A phenylalanine, flanked by leucines and alanines, marks a largely helical binding site on this bacterial FAS1 domain-containing protein. The starting design is a 63-residue helical minibinder. All structures and binding effects described here come from computer modelling rather than measurement.

Target sequence: MKNLILTSALLLSGSAFAGGGSMVPSGNTIASIVANDPNFSTLLAAVQAAGLVDTLNSAGPFTVFAPTNAAFAKIPEADLNALLNDPAQLKALLLYHVVPGRVTAAQVTKLTSAKTVNGANINVSTSGGMVMINDATVTKADVRASNGVIHVIDTVLMP

Starting binder: QSFEDLSEEEQQRIWRRAYSRYFRRGLSLREFFKTEAGREFARYLKRNYPRAFALIYRLVLAQ

The predicted pose of the binder on its target:
């Protein structure tokens, strides 16, 4: 009888602990992580405008190189205007940030290139101990989602 | 500037109250920016990230 009280407390903790294999809330996808972080609000607006929310909620798995608001702030005005005047180009640009599969930082460092969902390749290198995707630096790696992984970058990837 | 001076917890609380809750319920960014919280967030973006705000404005608000 004394062990039942201790077991009950562990079962309550175990219930929360047993749910640790998937992100909470349910369907805590790449799209949801992007929506929950104000540093990705520009990316979210672009993803919604390009009609890619459902894609980034889908089963994947995906690897997404996610630019921050600061990364978007670096885009030259001419390039920004080109993207805004061509919705297909905006969608193609966003899909250039997506690689099929769950590619961790450790796996990324073993690559020299990867084919994106856009069909074009990104180039992978290291500089000063940091992972570079084209000319972008990965500033935070291995952010886990239910349907893949996010690597945060400081510059928008341009094909 | 006042948003930047807030703690990370306060910044996330404002965002969660204002947008991420609406996102999970399927509301658009256009609907979000009609709210007072959405306008406050838009002012923050315009002050701190003017080119990023220009993108959001052109994609969401100028339609």
């Amino acid at each position: 009888m004394k062990n039942l009280i201790l077991t009950s407390a562990l079962l309550l903790s175990g219930s929360a602990f047993a749910g640790g294999g998937s992100m909470v809330p349910s369907g805590n996808t790449i799209a949801s992580i992007v929506a929950n972080d104000p540093n990705f609000s520009t990316l979210l607006a672009a993803v919604q405008a390009a009609g890619l929310v459902d894609t980034l909620n889908s089963a994947g798995p995906f690897t997404v190189f996610a630019p921050t608001n600061a990364a978007f702030a670096k885009i030259p005005e001419a390039d920004l205007n080109a993207l805004l005047n061509d919705p297909a180009q905006l969608k193609a640009l966003l899909l250039y940030h997506v690689v099929p599969g769950r590619v961790t930082a450790a796996q990324v460092t073993k690559l020299t290139s990867a084919k994106t969902v856009n069909g074009a390749n990104i180039n992978v290198s290291t500089s000063g101990g940091m992972v570079m995707i084209n000319d972008a630096t990965v500033t935070k790696a291995d952010v886990r989602a239910s349907n893949g992984v996010i690597h945060v970058i400081d510059t928008v990837l341009m094909p | 500037q006042s948003f930047e001076d807030l703690s990370e917890e306060e910044q996330q609380r404002i965002w969660r109250r204002a947008y991420s809750r609406y996102f999970r319920r399927g509301l658009s960014l256009r609907e979000f920016f009609k709210t007072e919280a959405g306008r406050e967030f838009a002012r923050y973006l315009k002050r701190n990230y003017p080119r990023a705000f220009a993108l959001i404005y052109r994609l969401v608000l100028a339609q």

Mutations are always in the binder, and the residues they contact belong to the target. Each trial is compared with the parent sequence, the best design up to that point.

The first trial is Arg51Phe+Leu55Ile, in helix 4. Arg51 touches Ala73 and hydrogen-bonds to the Ile75 backbone, while Leu55 nestles among Thr42, Phe72, Leu80 and Leu84. Calculations indicate that the pair disfavors complex formation. No reliable pose emerges. Branched isoleucine may fit the leucine's niche poorly, but either mutation could be responsible.

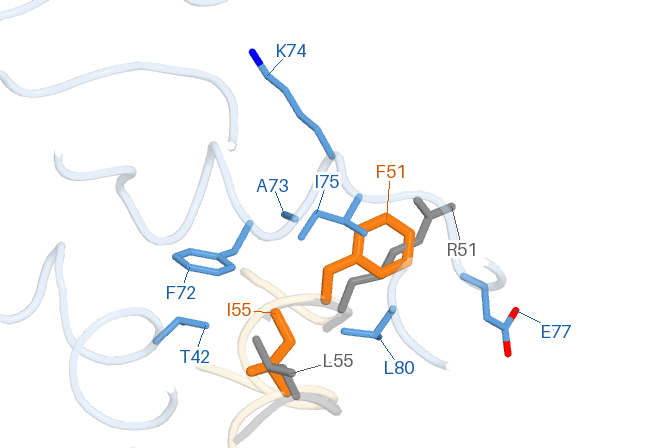
Arg51Phe+Leu55Ile overlaid on the parent pose near target Phe72, Ala73 and Ile75, with old side chains gray, new ones orange and target residues blue. Throughout, dashed lines are the polar contacts of just the one model drawn; the description keeps to bonds found in a majority of the models.

Ala52Leu enlarges a helix 4 residue that rests on Thr42. Predicted binding trails that of the parent sequence. Leu52 only grazes Thr42 and Asn69, the binder shifts, and its Leu29 and Tyr49 lose contacts, suggesting too little room for leucine.

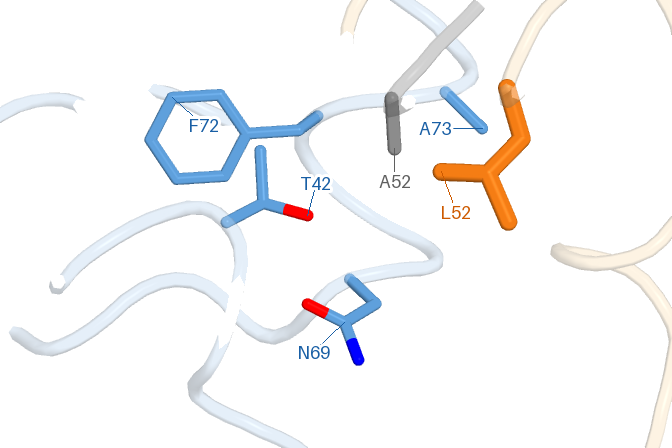
Ala52Leu beside target Thr42, Asn69 and Phe72.

Leu45Ile+Leu59Gln changes a helix 3 residue that skims Ser41 and Asn69, and a helix 4 residue lying against Ala46, Ala49, Leu84 and Leu90. The model expects binding to fall sharply. It cannot place the variant with confidence. Polar glutamine on that hydrophobic patch is a plausible cause, though it is not tested alone.

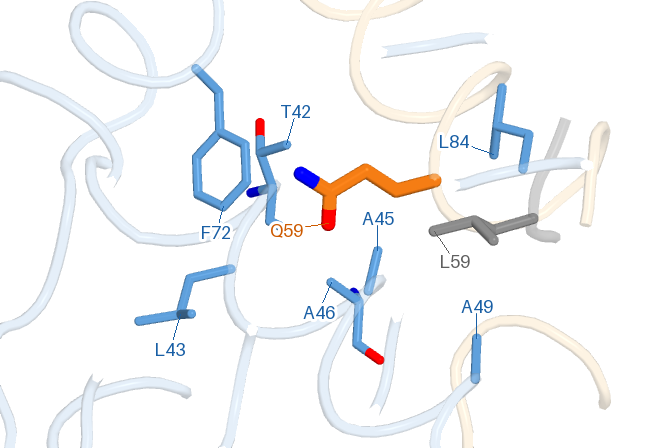
Leu59Gln overlaid on the parent pose near target Ala46, Ala49 and Leu84.

Leu59Ala+Val60Ala trims the same leucine and its neighbor, which touches Ala45. The computed verdict is strongly destabilizing for binding. The pose is again uncertain, probably because two methyl groups cover too little of the nonpolar surface.

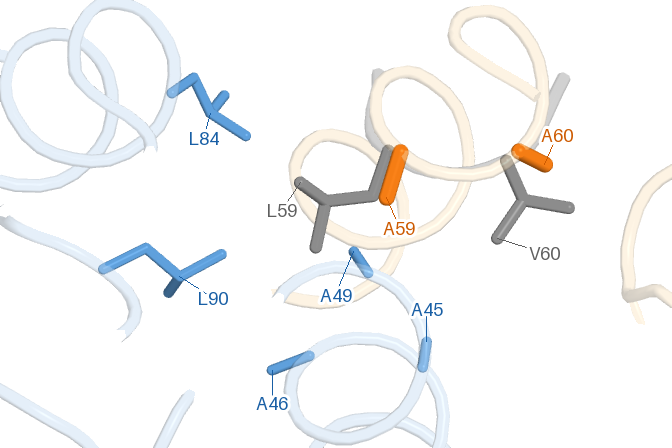
Leu59Ala+Val60Ala overlaid on the parent pose near target Ala45, Ala49 and Leu90.

Phe23Gln+Leu55Asn puts amides in place of the helix 1 ring touching Ala35 and Leu44 and the leucine beside Phe72. Calculations indicate that this heavily disfavors the complex. No dependable pose results. Burying asparagine among hydrophobic side chains is likely costly, although the share due to Gln23 is unknown.

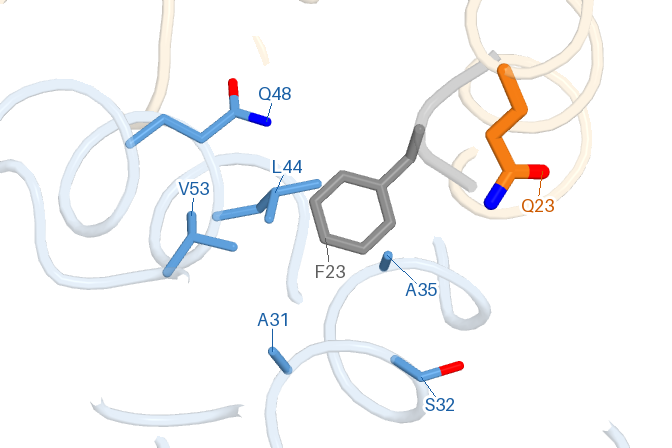
Phe23Gln overlaid on the parent pose near target Ala35 and Leu44.

Gln12Met alters a helix 1 residue with no steady target contact. Predicted binding far surpasses that of the parent sequence. Met12 settles against Pro38, and the pose shifts: binder Arg51 gains Leu80 and Ala52 gains Ala73, while Leu29 loses Gln48 and Phe41 loses Ser41. Methionine's flexible, nonpolar chain probably suits the proline ring. The variant becomes the parent sequence.

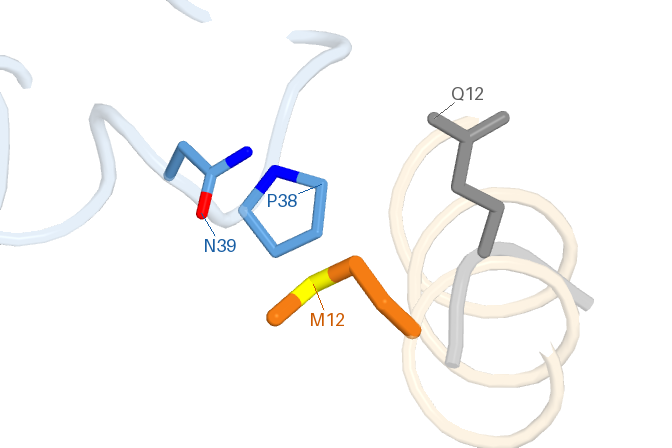
Gln12Met near target Pro38 and Asn39, with the old binder overlaid on the new pose.

Leu29Ile+Ile56Leu swaps isomers: Leu29 in helix 2 touches Leu44 and Ala45, and Ile56 in helix 4 touches Ser41 and Thr42. The model expects binding to drop steeply. Ile29 merely brushes the target, Leu56 keeps only Ser41, and in the shifted pose binder Leu59 loses Leu84. With hydrophobicity essentially unchanged, shape seems to matter at one or both positions.

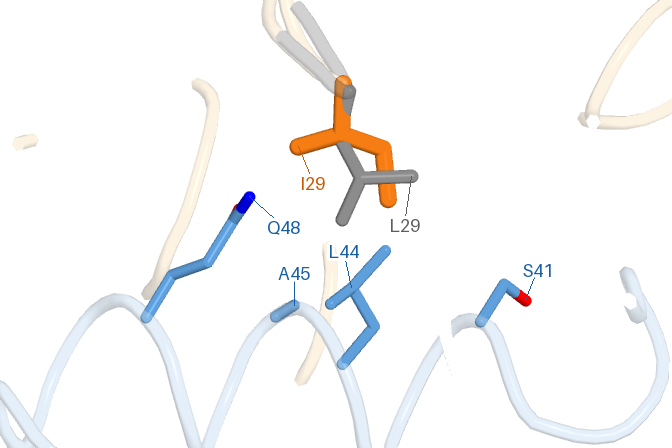
Leu29Ile beside target Ser41, Leu44, Ala45 and Gln48.

Ala54Arg lengthens a helix 4 residue that hardly reaches Leu80. The computed verdict is stabilizing for binding. Arg54 lies along Leu80, forms a salt bridge with Glu77 and hydrogen-bonds to Asn81. Its nonpolar stem and charged tip appear well matched to this mixed edge of the site. The mutation is kept.

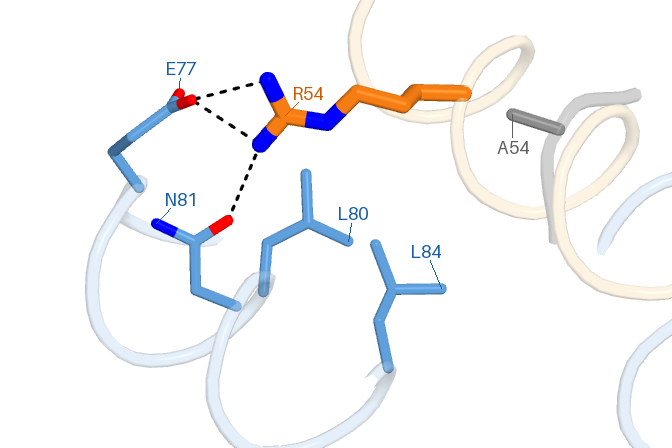
Ala54Arg among target Glu77, Leu80 and Asn81.

Ala18Glu+Tyr19Met changes helix 1, where Ala18 has no steady partner and Tyr19 touches Asn36, Asp37, Pro38 and Ser41. Calculations indicate that the pair favors complex formation. Glu18 stays clear of the target and Met19 touches only Pro38, but binder Trp15 gains Pro38, Arg16 gains Asp37 and Leu29 gains Leu44. A slimmer residue 19 may let the helix seat better, though neither mutation is isolated. Both are carried forward.

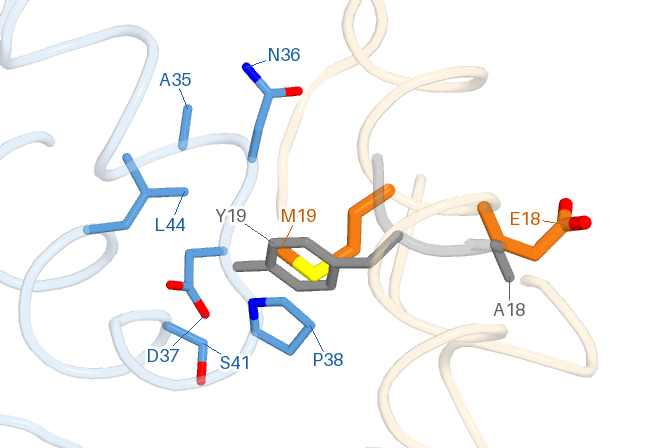
Ala18Glu+Tyr19Met near target Asn36, Asp37 and Pro38.

Next is Arg51Gln+Ile56Val. Arg51 now touches Ala73 and Leu80 and hydrogen-bonds to the Ala73 and Ile75 backbones, while Ile56 meets Ser41 and Thr42. Predicted binding resembles that of the parent sequence, which stays. Gln51 trades the Ala73 bond for one to Glu77, Val56 retains only Thr42, and binder Arg58 gains a bond to Asn85. Gains and losses may cancel.

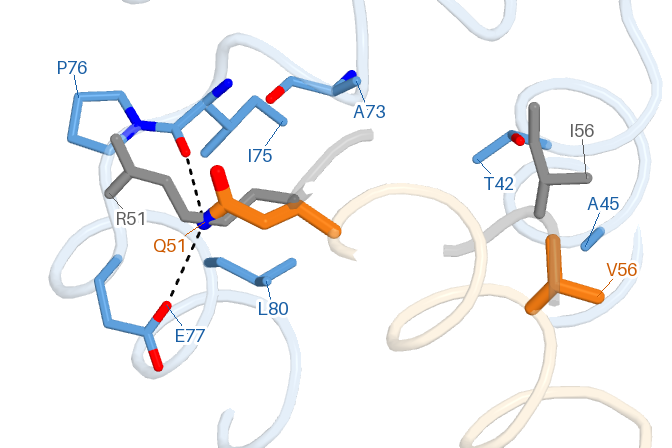
Arg51Gln+Ile56Val near target Thr42, Ala73, Ile75 and Glu77.

Arg51Lys keeps the positive charge beside Ala73, Ile75 and Leu80. The model expects binding to hold, and the parent is retained. Lysine preserves the packing and the Ile75 bond, so the lost bond to Ala73 seems dispensable.

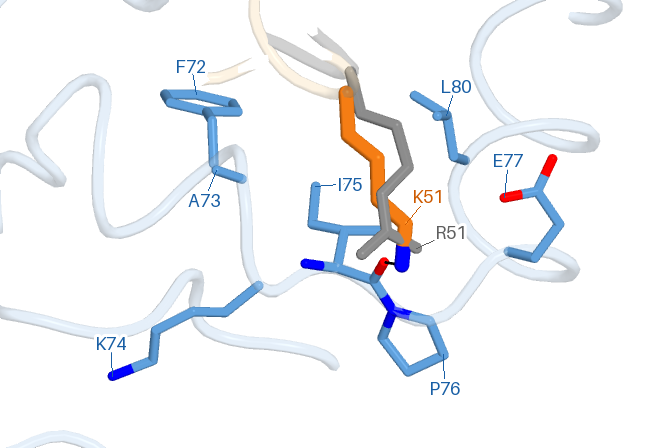
Arg51Lys beside target Ala73, Ile75 and Leu80.

Trp15Met+Leu29Arg replaces the helix 1 ring on Pro38 and the leucine on Leu44 and Ala45. The computed verdict is destabilizing for binding. Met15 still reaches Pro38. Arg29 touches Leu44 and bonds to the Ser41 backbone but gives up Ala45, while binder Phe23 and Ala52 each lose a contact. A charge on this nonpolar patch, a smaller cover for the proline, or both may be responsible.

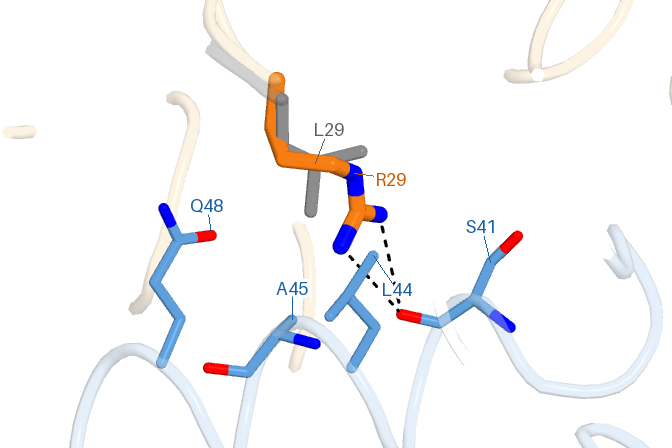
Leu29Arg beside target Ser41, Leu44 and Ala45.

Arg51Leu+Leu59Tyr changes the arginine bonded to the Ala73 and Ile75 backbones and the leucine now touching Ala46, Ala49 and Leu90. Calculations indicate a neutral effect on complex formation, leaving the parent unchanged. Leu51 keeps the packing without the bonds. In a shifted pose, Tyr59 spans Ala49, Leu84, Pro87 and Leu90 and bonds to the Leu83 and Leu84 backbones. Both positions may be tolerant, or one mutation may offset the other.

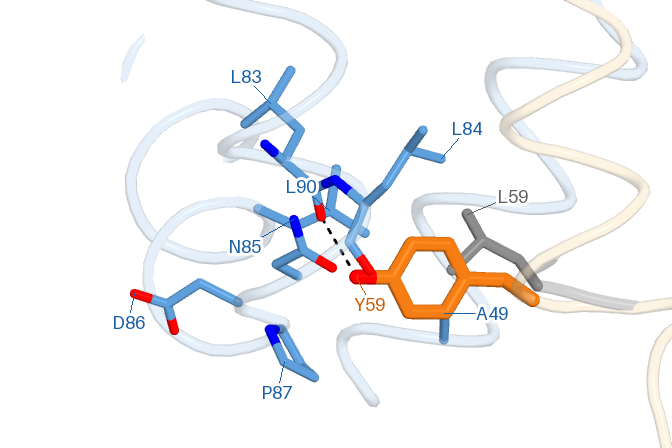
Leu59Tyr among target Ala49, Leu84, Pro87 and Leu90.

Phe23His+Phe41His exchanges two rings: Phe23 touches the target's Met23, Ala35 and Leu44, and Phe41 in helix 3 touches Pro38 and Ser41. Predicted binding surpasses that of the parent sequence. His23 meets Ala35 and Asn36, and His41 keeps Pro38 while hydrogen-bonding to Ser41, though binder Ser20 loses its bond to Asn36. Polar rings plausibly suit this partly polar surface, but the credit cannot be divided. Both join the parent sequence.

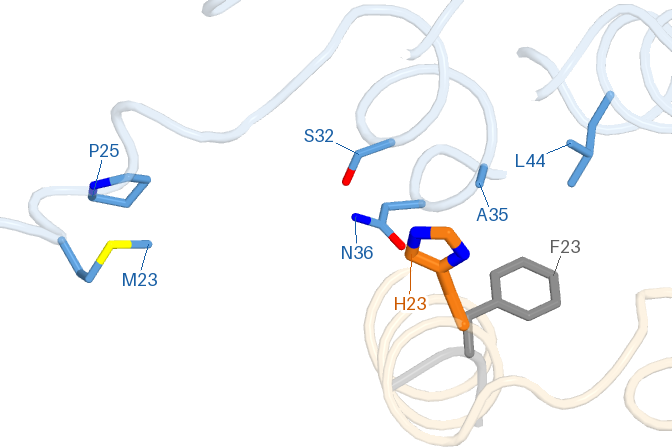
Phe23His near target Ala35, Asn36 and Leu44.

Arg51Lys returns on this background, where arginine still contacts Ala73, Ile75 and Leu80. The model expects binding to stay level, so arginine remains. Lysine again drops the Ala73 bond while keeping the packing, which may be what matters most here.

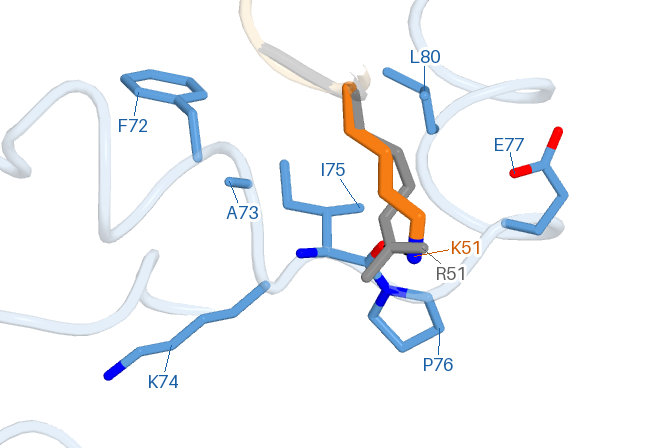
Arg51Lys in the histidine-bearing binder, near target Ala73, Ile75 and Leu80.

Leu55Asp places a charge among Thr42, Phe72, Leu80 and Leu84. The computed verdict is strongly destabilizing for binding. Asp55 keeps the two leucines but loses Thr42 and Phe72, and nearby contacts rearrange. Stripping water from a carboxylate in this hydrophobic hollow is probably expensive.

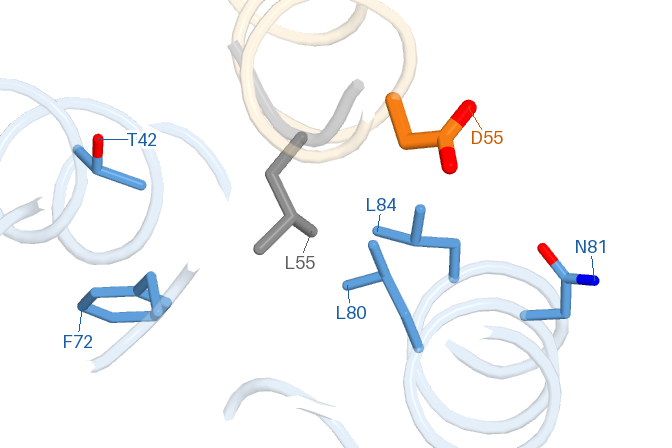
Leu55Asp among target Thr42, Phe72, Leu80 and Leu84.

The best design overall carries Gln12Met+Ala18Glu+Tyr19Met+Phe23His+Phe41His+Ala54Arg. Its interface is modelled with confidence, and its predicted binding is far better than that of the start.

Final binder: QSFEDLSEEEQMRIWRREMSRYHRRGLSLREFFKTEAGREHARYLKRNYPRAFRLIYRLVLAQ

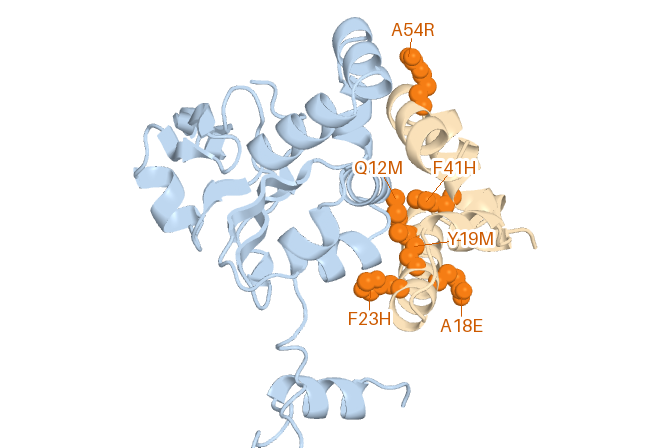
The final complex, with the target pale blue, the binder pale orange and side chains that differ from the start as orange spheres.

The predictions favor a hydrophobic core on binder helix 4: leucine at 55 against target Phe72, Leu80 and Leu84, a sizeable residue such as leucine at 59 against Ala49 and Leu90, and a small one at 52 over Thr42. A second anchor surrounds target Pro38, with binder Met12, which gives the largest predicted gain, alongside Trp15 and Met19. Toward the edges, the model prefers arginine at 54 facing target Glu77 and Asn81, and the histidine pair at 23 and 41. Position 51 accepts lysine and, in paired mutations, glutamine or leucine.

The predictions argue against charge at binder position 55 and extra bulk at 52. On evidence from paired mutations only, they also discourage isoleucine or asparagine at 55, alanine or glutamine at 59, and replacing Leu29.